# Designing a minibinder against lactoylglutathione lyase

A tyrosine on a β-strand offers a binder both a broad aromatic ring to lean on and a hydroxyl for hydrogen bonding. It lies amid charged side chains on our target, lactoylglutathione lyase from Eubacteriales. Every structure and binding effect described here is computed, and nothing has been measured.

Target sequence: MAKITAIGHLGFNVKDMDETIKFYTKALGFKYGFTIEKDGKPWIEYYKACDNQFFEFFYGGSGDAPAAGQSYAHVCLEVDDMEAYVKQIEAAGYELDIRPKMGGDGNIQAWVVDPDGNRIELMQMSPTSKQRTC

The starting binder, 66 residues long: QREDRVEWFLRRAKIFDEDSIEHMVEQFFENATEEERKRLLELLKQSDDERMKEVLEMFEEYLKEQ

Here is the predicted structure of the unmutated complex.
């Protein structure tokens, strides 16, 4: 039986690619993957959040933040050490939207907002969290 | 905001960490024309920026392995 084996990437339309790439690489620790060109010029840039997990960024976004109540709400990035990760974000010159706090199921959560207004949940999961044990 | 390969490389080199620059060097070498490679090397050699000196060393090391 055929099956899904991964979430291959999330796609984003980006208004200011330099600011987006600075945020995701310097603050969030993403690594450059590759660029797809159109007419000999960059068109889509791929970045790794971790092994085999990509975000793809398209040039030409409007910069409009997601509207309240849209079906898509956020992405959650799991982090290994929330305290250290927050220090990395702040050292890169960015502020959290919501600072670390204990959430449900013993997980620690925090929030950031990218340059286009996308909200991103950061989560350090408890070994016993439902997301780990289900 | 879409630029040629050389201008794009220089802008990303100011941001990327070492691992990302290594991947970028590989992609640039595979896609760039000889003229683009010469232009990039010239611009890197002319820079007084410490970061660009490090990038030049990485690019030159890649070329030795070809």

That tyrosine is the target's Tyr32, and the binder's Trp8, Phe16, Ser20, His23, Met24 and Gln27 gather around it. The binder's first helix also reaches a target helix carrying Asp18, Ile21 and Lys22. Each design makes replacements in the working design, the best binder so far, and is compared with it.

## The first helix and its neighbours

The first design combines Q1G, R12L and Q27D, and ranks far lower than the start. No reliable bound arrangement emerges, so we can only examine what is removed. Binder Gln1 hardly meets the target, but Arg12 forms salt bridges with target Asp18 and Glu45, hydrogen bonds to Tyr59 and rests against Ile21. Leucine can do none of that polar work. Aspartate at binder position 27 may also be too short to keep glutamine's hydrogen bonds to target Tyr32 and the Thr35 backbone.

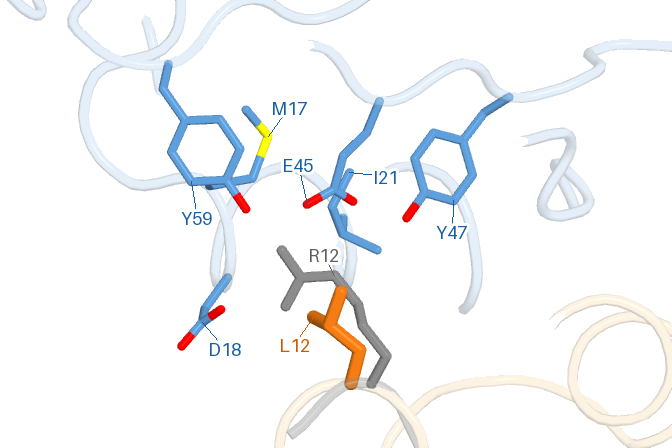
R12L laid onto the earlier pose near target Asp18, Glu45 and Tyr59, with the old side chain gray, the new one orange and target residues blue. Here and below, any dashes link polar atoms that lie close in one sampled model; the text follows the consensus of the predictions, so the two can differ.

With Q1F, R11I and I15P, the modelled interaction gets much weaker, again without a trustworthy pose. Binder Arg11 had paired with target Asp18, while Ile15 lay against Lys22 and Lys26 and hydrogen bonded to the latter through its backbone. Proline lacks a backbone NH and could distort the end of this helix, though its effect cannot be separated from the others.

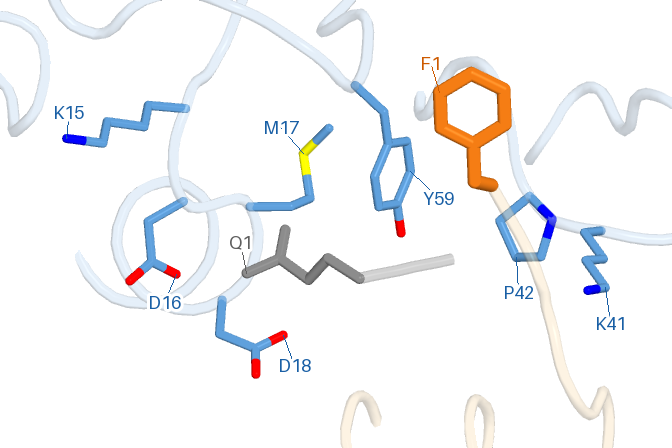
Q1F laid onto the earlier pose near target Asp16, Asp18 and Tyr59.

## The loop between the helices

F16L with D19E gives a better predicted binder. In the binder's loop, Phe16 touched target Tyr32 and Tyr47, whereas Leu16 touches Tyr32 and Thr25. Binder position 19 only grazes target Lys31 with either acid. Nearby contacts shift too: binder Ile15 reaches target Asp18 and Trp8 reaches Thr35, while His23 loses its hydrogen bond to the Tyr32 backbone. The smaller leucine may let the helices settle more comfortably, but neither replacement is tested alone. Both enter the working design.

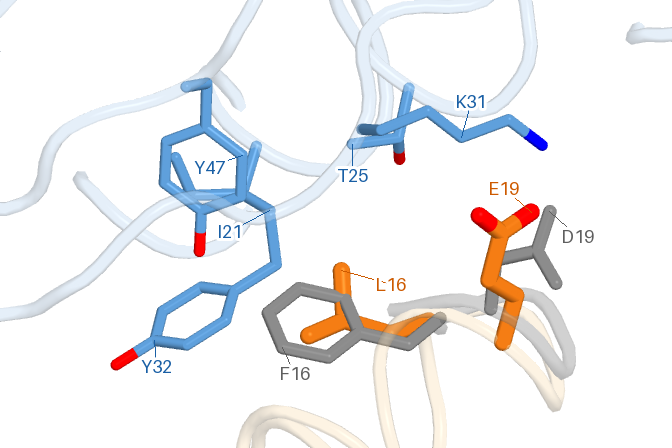
F16L and D19E with target Thr25, Lys31, Tyr32 and Tyr47.

## Polar contacts along the helices

Pairing R12L with Q27F puts the design far behind in the prediction, with no dependable pose. Binder Arg12's network around target Asp18 and Glu45 is removed again, and phenylalanine cannot make the side-chain hydrogen bonds of Gln27. Extra hydrophobic surface appears to be a poor substitute for these polar groups.

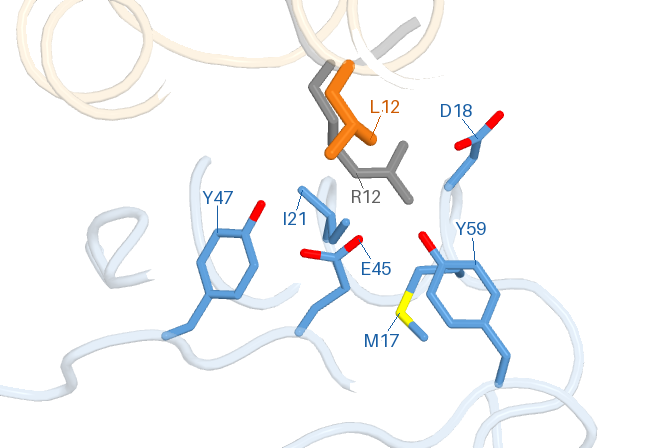
R12L near target Asp18, Ile21, Glu45 and Tyr59.

R2L, E3A and I15V together leave the ranking about level. Binder Arg2 gives up hydrogen bonds to the backbone of target Lys38, Lys41 and Pro42, and leucine retains only the contact with Tyr59. Binder position 3 stays marginal, and Val15 still reaches target Lys22 and Lys26. The N-terminal hydrogen bonds therefore look dispensable. A tie leaves the working design as it is.

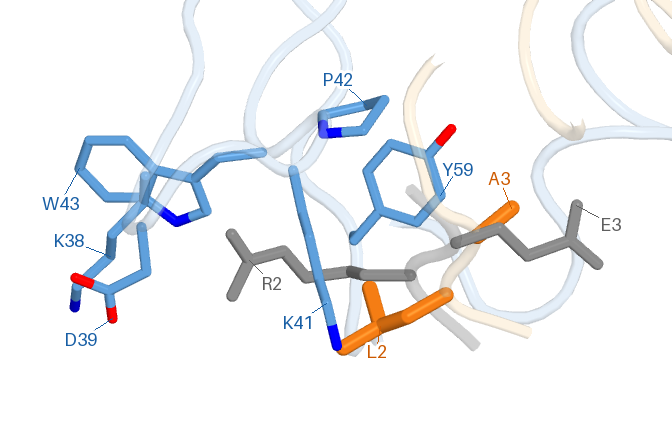
R2L and E3A beside target Lys38, Lys41, Pro42 and Tyr59.

The combination of R5K and S20A also ranks about the same. Lysine at binder position 5 preserves arginine's salt bridge to target Glu37. Binder Ala20 still lies against target Tyr32 but lacks serine's hydrogen bond to its backbone, a loss that seems affordable.

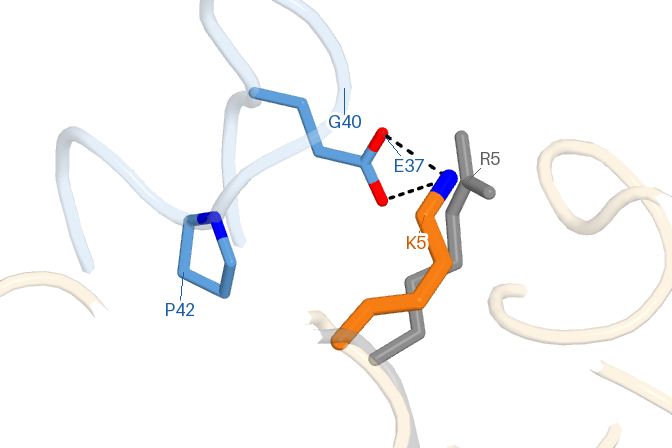
R5K with target Glu37, Gly40 and Pro42.

## The loop and the target's lysine

D17S on its own yields a poorer predicted binder. Binder Asp17 formed a salt bridge with target Lys31, which the neutral serine scarcely reaches. Binder Glu19 picks up that lysine, but Arg2 and Gln27 lose hydrogen bonds to the backbone of target Lys41 and Thr35, respectively. The acid at position 17 may thus help hold the whole binder in place, a job its neighbour does not fully take over.

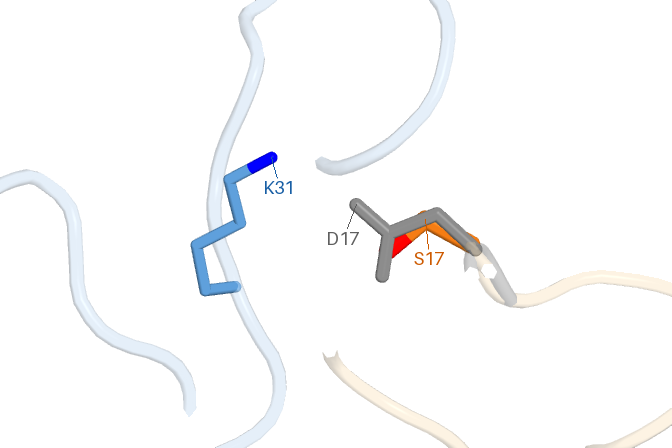
D17S beside target Lys31.

## The N-terminus and first helix

A design carrying E3V, R12I and I15M ranks far worse and cannot be placed on the target with confidence. Binder Glu3 had little contact to lose, and methionine keeps position 15 hydrophobic beside target Ile21 and Lys22. The likeliest cause is the loss of binder Arg12, since isoleucine leaves target Asp18 and Glu45 without that positive partner.

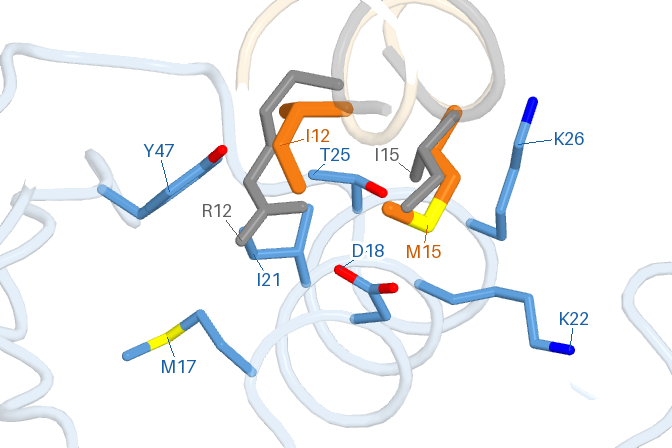
I15M and R12I near target Asp18, Ile21, Lys22 and Lys26.

After R2I, R11N and I15V, the modelled interaction is essentially unchanged. Binder Ile2 keeps only a contact with target Pro42, Asn11 loses arginine's salt bridge to Asp18, and Val15 touches just Lys22. Arg11 and Arg12 of the binder share a partner in target Asp18, yet the Arg11 bridge is apparently optional.

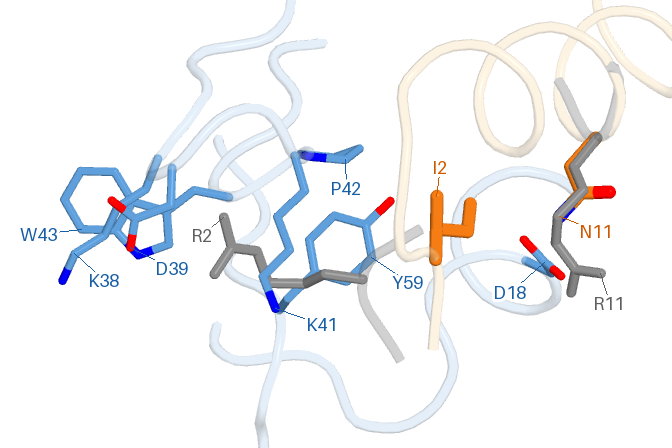
R2I and R11N with target Asp18, Lys41 and Pro42.

D4E makes no real difference to the ranking. The longer glutamate forms a salt bridge with target Lys41, which binder Asp4 only brushed. An exposed ion pair may gain little once the side chains give up water and freedom of movement.

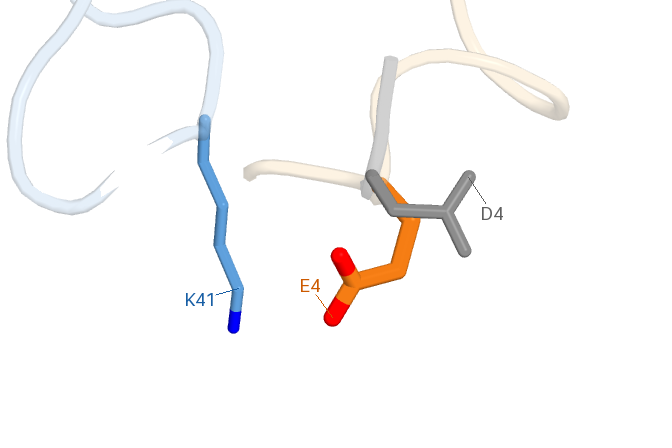
D4E next to target Lys41.

E3P comes out ahead in the prediction. Binder Glu3 made only glancing contact with target Lys41 and Pro42, whereas Pro3 rests on Tyr59. Binder Arg2 gains packing against target Lys38 and Trp43, although Trp8 loses some against Thr35 and Glu45. Proline's ring suits an aromatic surface, and its restricted backbone may steady this loop. Since the replacement is made alone, it earns the credit, and it joins the working design.

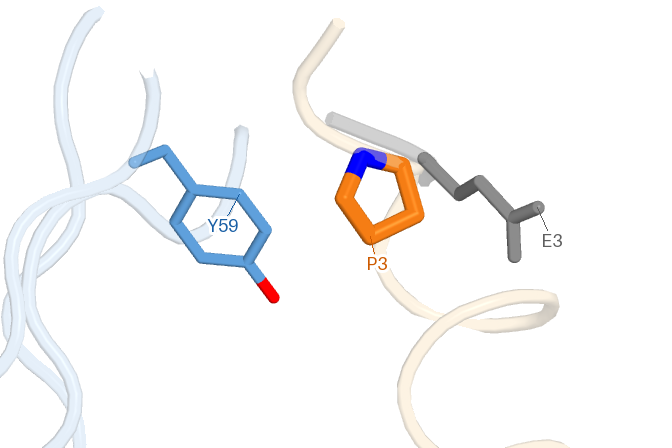
E3P beside target Tyr59.

R11K ranks level with this new working design. Lysine keeps the salt bridge to target Asp18 and also lies against that residue, so a positive charge is simply exchanged at an already tolerant binder position.

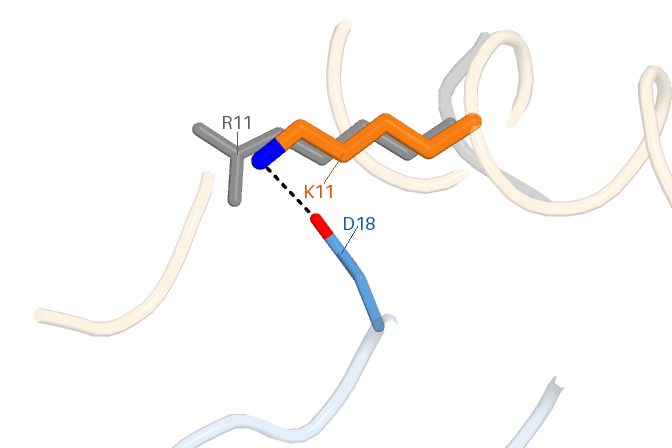
R11K with target Asp18.

R2L, now tried alone, again leaves the prediction about where it was. Leucine drops the hydrogen bonds to the backbone of target Lys38 and Lys41, but lies against Lys41, Trp43 and Tyr59. Nonpolar contact seems to serve as well as arginine's polar tip here.

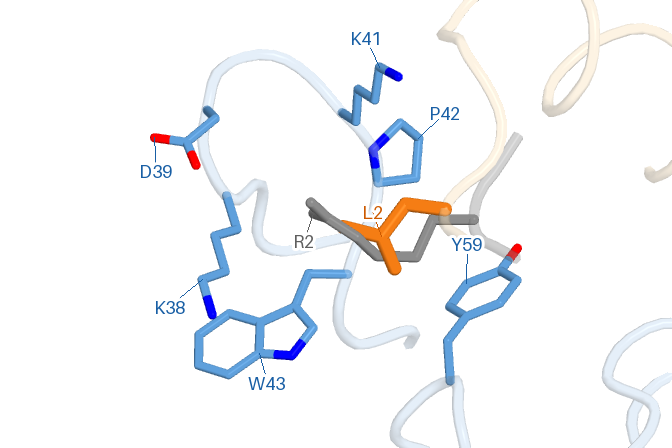
R2L among target Lys38, Lys41, Trp43 and Tyr59.

The set P3Y, W8V and R12M makes a much poorer predicted binder. Binder Tyr3 loses proline's contact with target Tyr59. Binder Val8 still touches target Pro42, but gives up tryptophan's contact with Tyr32 and its hydrogen bond to Glu45. Binder Met12 keeps the packing against target Ile21 and none of arginine's polar contacts. Target Glu45 is thus stripped of its polar partners at both positions, a plausible contributor to the drop.

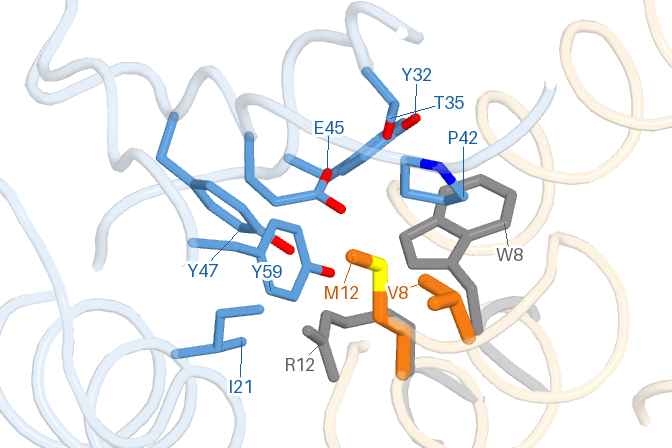
R12M and W8V with target Ile21, Tyr32, Pro42, Glu45 and Tyr59.

## The second helix

With S20R, the design ranks lower. Like serine, binder Arg20 touches target Tyr32 and hydrogen bonds to its backbone, and it adds contact with Lys31. Contact alone does not explain the decline, but charge might: arginine puts a positive group beside that lysine.

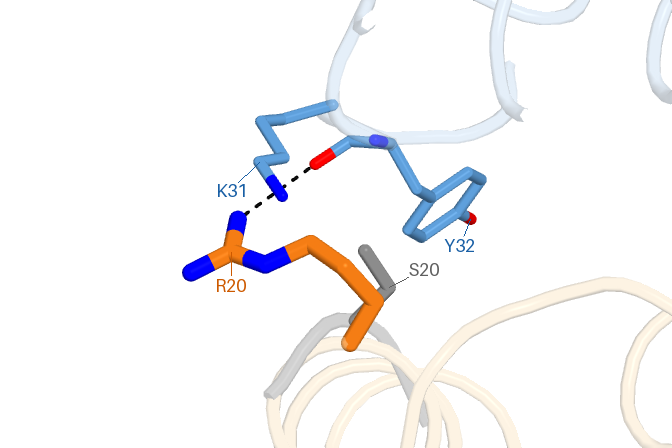
S20R beside target Lys31 and Tyr32.

With S20D, H23V and Y62F, the design ranks higher. Binder Asp20 keeps serine's contacts with target Tyr32 and adds a salt bridge to Lys31, which binder Glu19 now also engages. Binder Val23 lies against target Tyr32 as histidine did, and position 62 has no lasting target contact before or after. Binder Arg11 loses its bridge to target Asp18. Charge complementarity at position 20 would fit the level result with alanine and the decline with arginine, but aspartate is never tested alone. All three replacements are kept.

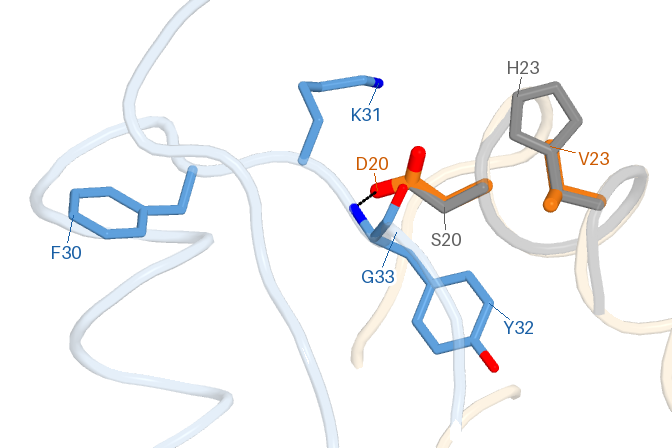
S20D and H23V with target Lys31, Tyr32 and Gly33.

## What the target asks of a binder

That design is the best overall. It carries E3P, F16L, D19E, S20D, H23V and Y62F, ranks far above the start, and has a confidently predicted interface.

Its sequence is: QRPDRVEWFLRRAKILDEEDIEVMVEQFFENATEEERKRLLELLKQSDDERMKEVLEMFEEFLKEQ

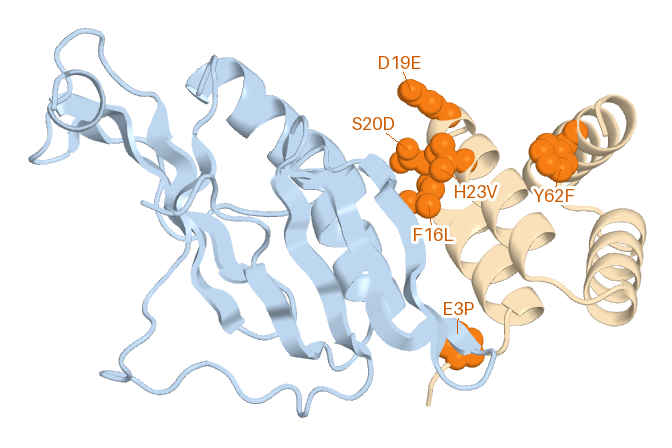
The whole final complex, with the target pale blue, the binder pale orange and side chains that differ from the start as orange spheres.

The predictions favor arginine at binder position 12, between target Asp18 and Glu45, with Trp8 alongside to hydrogen bond to Glu45 and touch Tyr32. Every design that makes position 12 hydrophobic falls far behind, although each carries other replacements too. Around target Tyr32, the best design uses nonpolar Leu16, Val23 and Met24, with Gln27 supplying hydrogen bonds.

Near target Lys31, the predictions favor acids, most clearly binder Asp17, supported by Glu19 and Asp20. They also favor proline at binder position 3, against target Tyr59. Binder positions 2, 4 and 11 tolerate the tested changes in contacts, position 5 accepts either positive residue, and position 15 accepts valine as well as isoleucine.

The changes to avoid, on this computed evidence, are removing the acid at binder position 17, placing a positive charge at position 20, and trading the polar groups at positions 8, 12 and 27 for purely hydrophobic ones. Proline at position 15 is also suspect.